# Interface replacements in a minibinder against cold-shock protein

The target is cold-shock protein, with the sequence: MTALPWSPQGRCNFVRGFEVERLKGTVKWFNNAKGYGFLGRDDGPDVFVHYSAISSEGYKSLQEGDSVEFEITEGQKGPQAANVSKVSQEVSQ

The starting minibinder is: NLYEMRVRRQLRRIRRFFRRVLGDYDQAIEREGEAFRIAVMRGGREAALLYPYAFALGPSFTEDDLLEIAEELAKQIK

Every structure here is computed, and every verdict on binding rests on a predicted score for the interface, not a measurement.

Step 1. Y51F+Q76I alters the starting design, the first reference. Binder Y51, in strand 3, lies against target Y36 and F38 and hydrogen-bonds to Y36; binder Q76, in helix 3, hydrogen-bonds to target D46. The variant ranks worse. F51 only grazes F38, I76 rests against target K28, and binder I69 meets target W29. Neither new side chain can hydrogen-bond, which may matter at one position or the other, but their effects cannot be separated.

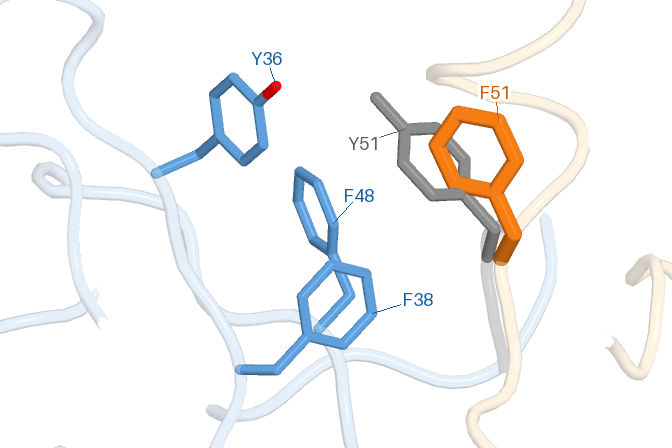
Y51F beside target Y36, F38 and F48, with the old side chain gray, the new one orange and target residues blue. Only one of the repeated predictions is pictured each time, with dashes for its possible hydrogen bonds; a bond that most other predictions lack is treated as absent in the text.

Step 2. L49M replaces a strand 3 leucine that touches target F38 and D46. By the score, the result is inferior. M49 retains only the F38 contact. Both side chains are hydrophobic, so branched leucine probably fits this spot better than the longer, more flexible methionine.

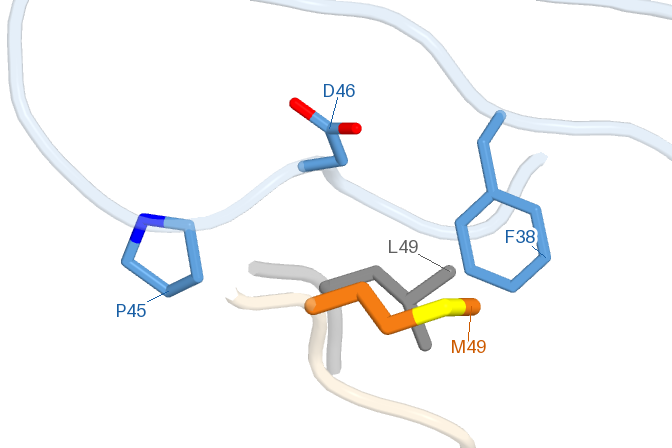
L49M with target F38, P45 and D46.

Step 3. In A35E+P52I, the strand 2 alanine originally sits against target P79, and the strand 3 proline against target F48, G78 and Q80. The pair ranks far worse. The binder cannot be placed reliably, so its new contacts are unknown. A charge beside P79 or the loss of proline's rigid ring could be responsible.

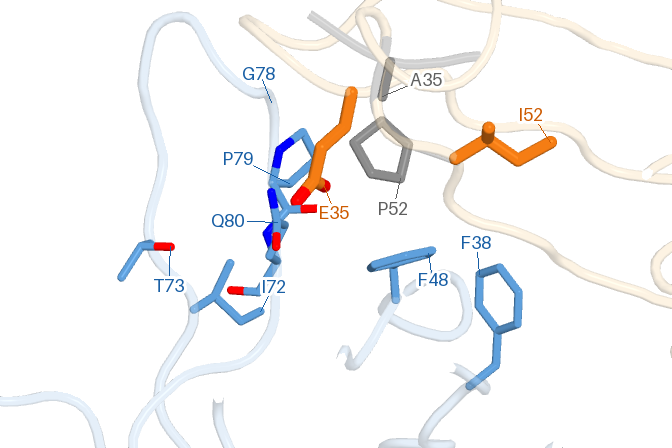
A35E+P52I laid onto the reference pose, with target residues including F48, G78, P79 and Q80.

Step 4. E72N changes a helix 3 glutamate that leans on target W29. This design ranks better and becomes the reference. N72 still touches W29, and binder I69 joins it there. A shorter, uncharged side chain may sit more comfortably by the indole ring. The I69 contact is no guarantee by itself, since it also appears in step 1.

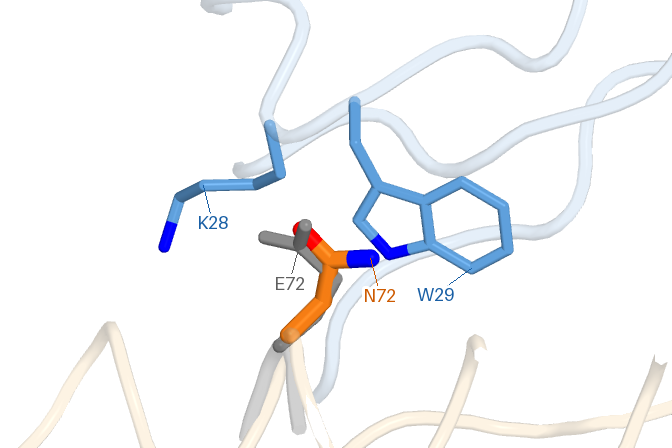
E72N next to target K28 and W29.

Step 5. A48I+L49M changes two neighbors in strand 3. Binder A48 touches target P45 and shares a backbone hydrogen bond with target D46, while L49 touches target F38 and D46. Together the replacements are expected to hurt greatly. Both positions keep their contacts, but binder Y51 stops resting on target Y36 and F38, and binder D65 on target K34. Binder A54 gains a backbone hydrogen bond to target K77, and binder Q76 settles against target K28. Extra bulk on the paired strand may shift how the binder sits.

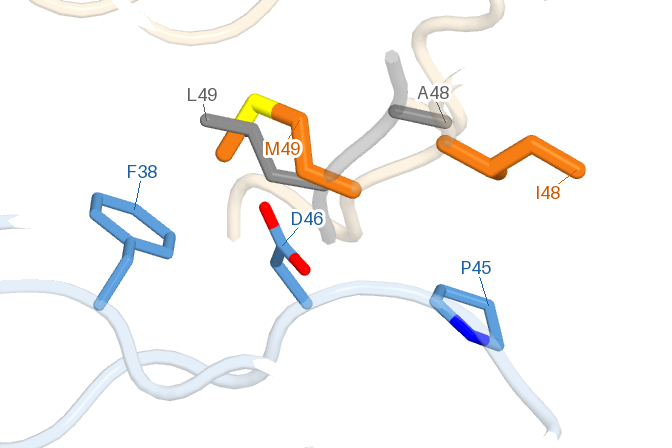
A48I+L49M with target F38, P45 and D46.

Step 6. L49M returns alone, now on the reference carrying N72, where leucine again contacts target F38 and D46. It ranks worse. M49 keeps both partners this time, yet binder Y51 loses its snug fit with target Y36 and F38, binder I69 trades target W29 for F38, and binder Q76 leans on target K28. Leucine's shape therefore seems to matter beyond simply reaching D46. The steeper fall in step 5 suggests that A48I adds a cost there.

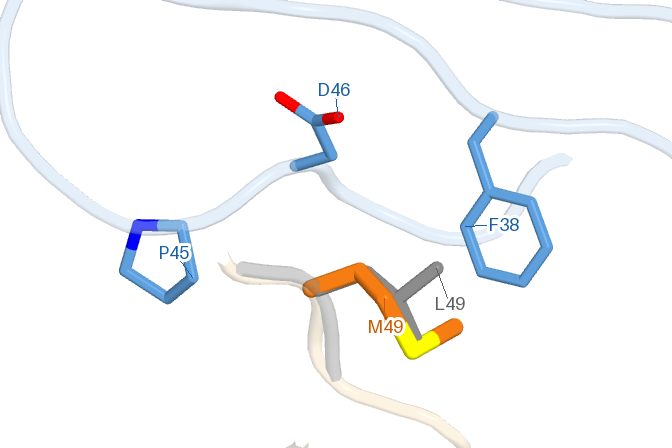
L49M among target F38, P45 and D46.

Step 7. Q76E puts an acid in place of the binder's helix 3 glutamine, which in this reference hydrogen-bonds to target K28. The ranking is essentially unchanged, and Q76 stays. E76 lies against K28 and forms a salt bridge with it, but also comes close to the negative target D46. Attraction and repulsion plausibly cancel.

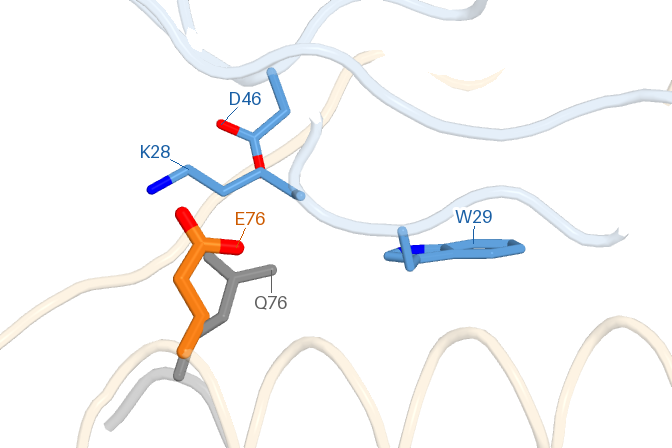
Q76E near target K28, W29 and D46.

Step 8. D65F+Q76T makes two replacements in helix 3. Binder D65 fits against target K34 and Y36, with a salt bridge to the first and a hydrogen bond to the second; binder Q76 bonds to target K28. The score judges this variant inferior. F65 reaches target Y36, F38 and F48, while T76 scarcely meets K28. Binder Y51 and I69 change contacts as in step 6, and binder A54 gains a backbone bond to target K77. The new aromatic contacts apparently fail to repay the lost polar ones, though either replacement could carry the cost.

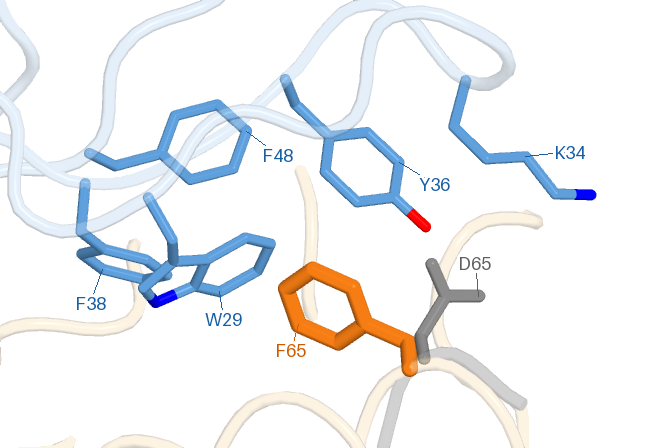
D65F with target W29, K34, Y36, F38 and F48.

Step 9. D65Q+N72I exchanges the helix 3 aspartate that engages target K34 and Y36, along with the asparagine on target W29. The combination ranks far below the reference. No dependable arrangement of the complex emerges. Glutamine cannot supply the salt bridge, and beta-branched isoleucine may fit poorly by W29, but both explanations are conjecture.

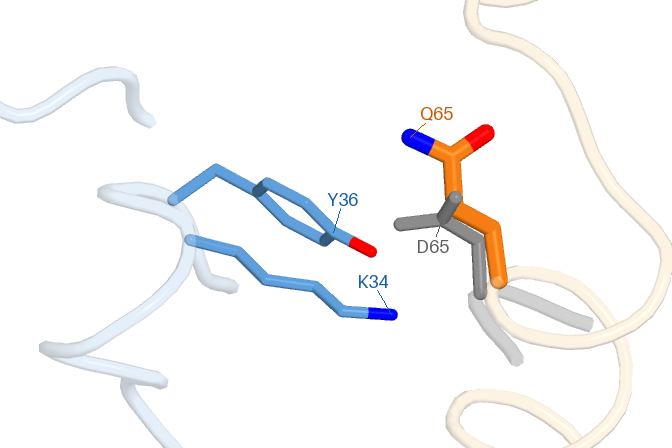
D65Q beside target K34 and Y36.

Step 10. A35M+D65W enlarges both the strand 2 alanine on target P79 and the helix 3 aspartate on target K34 and Y36. This pair is expected to hurt severely. M35 still meets P79, W65 lies against target W29, Y36 and F38, and binder S60 reaches Y36. However, the polar bonds at 65 vanish, binder A48 leaves target P45, and binder Y51 no longer nestles against Y36 and F38. Either large residue may be unseating the binder.

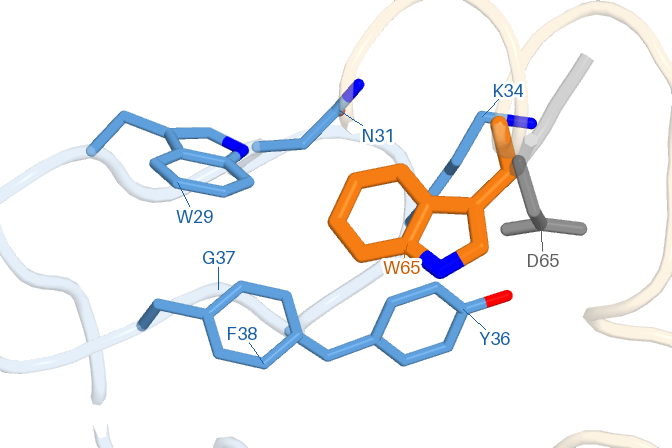
D65W with target residues including W29, K34, Y36 and F38.

Step 11. E34Y+L50K involves a loop glutamate that skims target G75 through P79, and a strand 3 leucine that contacts target P45 and P79 while its backbone hydrogen-bonds with that of target D46. The variant is far inferior by the score. Its placement is too uncertain to assign contacts. A charged lysine between two nonpolar proline rings is a likely cause, although E34Y may contribute.

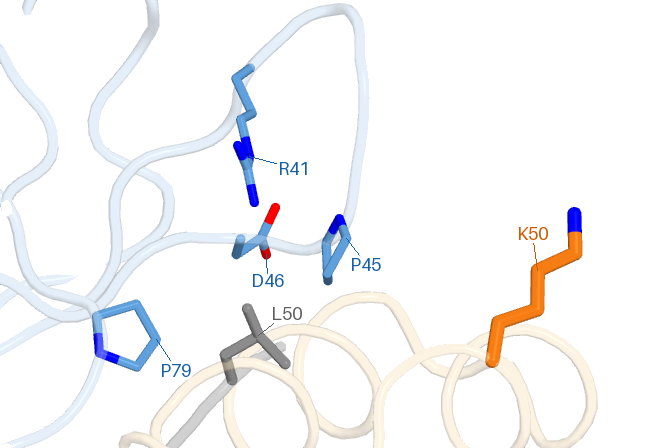
L50K laid onto the reference pose, with target R41, P45, D46 and P79.

Step 12. Y51L+Y53V swaps two binder tyrosines for smaller aliphatic residues. Y51, in strand 3, touches target Y36, F38 and F48 and hydrogen-bonds to Y36; Y53, in helix 2, just brushes target K77. The design is superior by the score and becomes the reference, with N72 retained. L51 has only faint contact with F38, as V53 does with K77. Binder I69 adds target F38, and binder P52 loses target G78. These contacts do not readily explain the gain. Less bulk may let neighbors settle, but neither replacement can be credited alone.

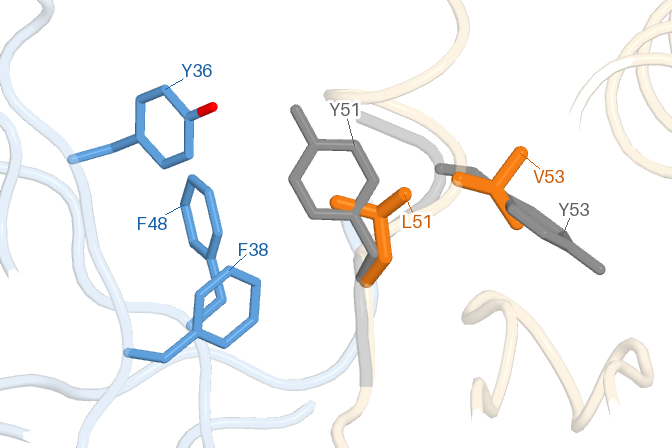
Y51L+Y53V with target Y36, F38 and F48.

Step 13. P52M+E68W replaces the strand 3 proline on target F48 and a helix 3 glutamate that touches target W29 and N31, hydrogen-bonding to the latter. It ranks much worse. The prediction gives no trustworthy binding geometry. Both variants lacking P52 behave this way, which hints that the proline matters, but here a bulky tryptophan replacing N31's partner could equally be the cause.

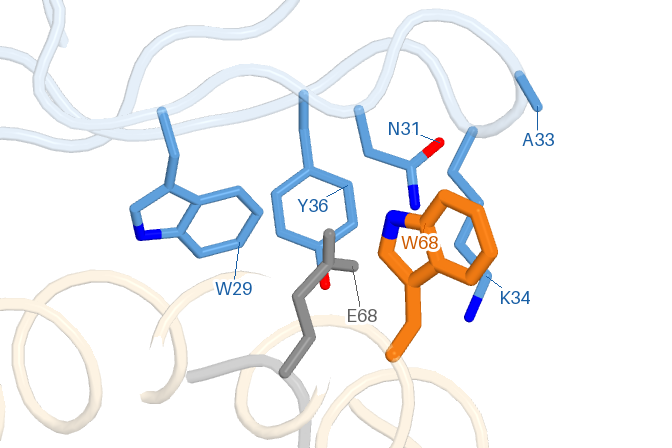
E68W laid onto the reference pose, with target residues including W29, N31 and Y36.

Step 14. A48K lengthens the strand 3 alanine that touches target P45 and pairs with the backbone of target D46. The variant scores about level with the reference, which keeps A48. K48 preserves both interactions. The backbone bond needs no particular side chain, and flexible lysine can probably turn its charge toward solvent.

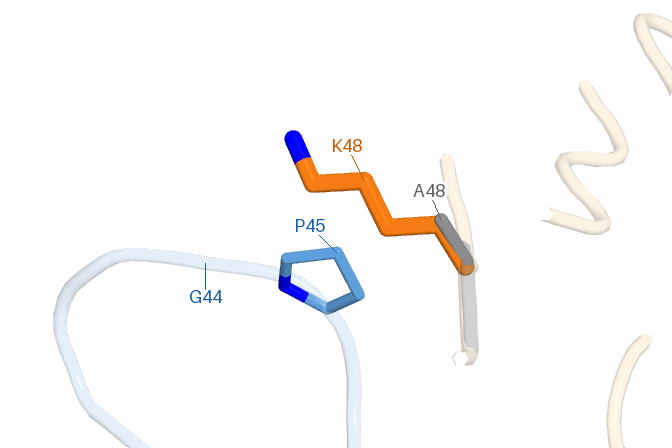
A48K next to target G44 and P45.

Step 15. I69V trims a helix 3 isoleucine that spans target W29 and F38. It is expected neither to help nor to hurt, and is not carried forward. V69 touches only W29, suggesting that reaching F38 from here adds little.

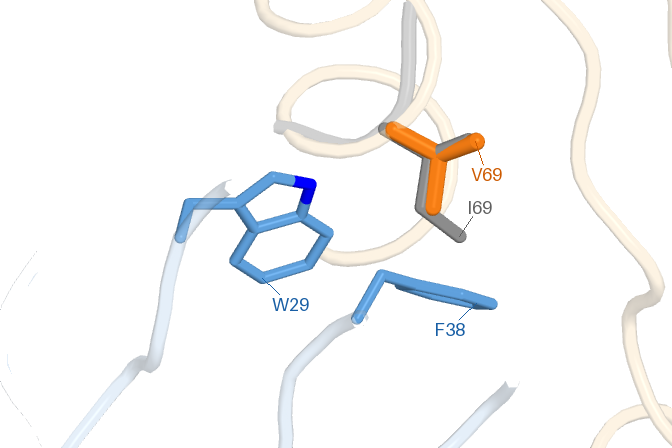
I69V with target W29 and F38.

Step 16. N1S changes the binder's first residue, in a loop with no lasting target contact. The two designs rank about equally, so the reference stands. S1 likewise has no steady partner, which probably explains the indifference.

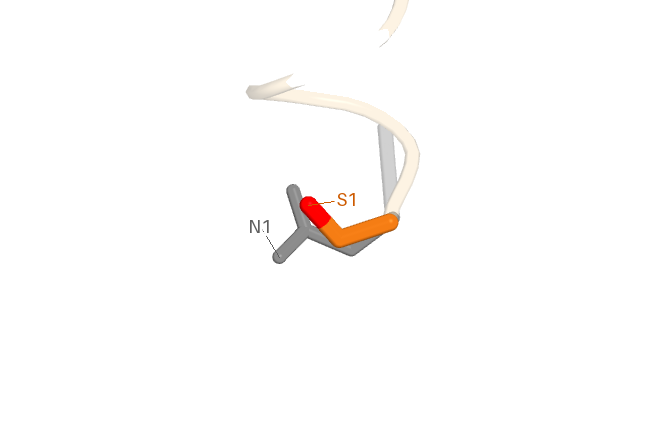
N1S, with no target residue near enough to draw.

The best design overall is the reference from step 12, which carries Y51L+Y53V+E72N and ranks far better than the start. Its sequence is: NLYEMRVRRQLRRIRRFFRRVLGDYDQAIEREGEAFRIAVMRGGREAALLLPVAFALGPSFTEDDLLEIAENLAKQIK

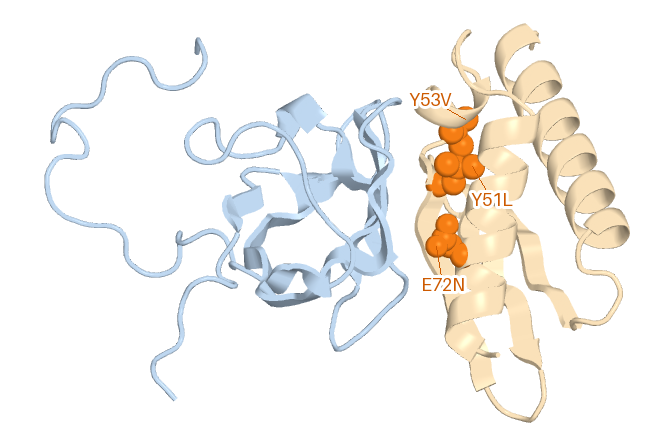
The whole final complex, with the target pale blue, the binder pale orange and side chains that differ from the start as orange spheres.

The predictions favor a binder that pairs strand 3 with the target's backbone and covers the nearby aromatic rings. In the confidently modelled final interface, binder positions 48 and 50 make backbone hydrogen bonds with target D46. Modest nonpolar binder side chains surround this pairing: L49 on target F38, L50 on P45 and P79, A35 on P79, and P52 on F48. Binder F55 covers target Y36 and F48, and leucine and valine are jointly preferred to tyrosines at 51 and 53.

Along helix 3, the favored binder residues are mostly polar: D65 for target K34 and Y36, E68 for N31 and W29, K75 for E64, and Q76 for K28 and D46. Beside target W29, binder position 72 does better with neutral asparagine than glutamate, and 69 accepts isoleucine or valine. Lysine at 48 and glutamate at 76 are also tolerated.

The clearest thing to avoid is methionine at binder position 49. Paired replacements also argue, less directly, against losing P52 or D65, putting a charge at 50, enlarging 35 or 68, and placing isoleucine at 48 or 72.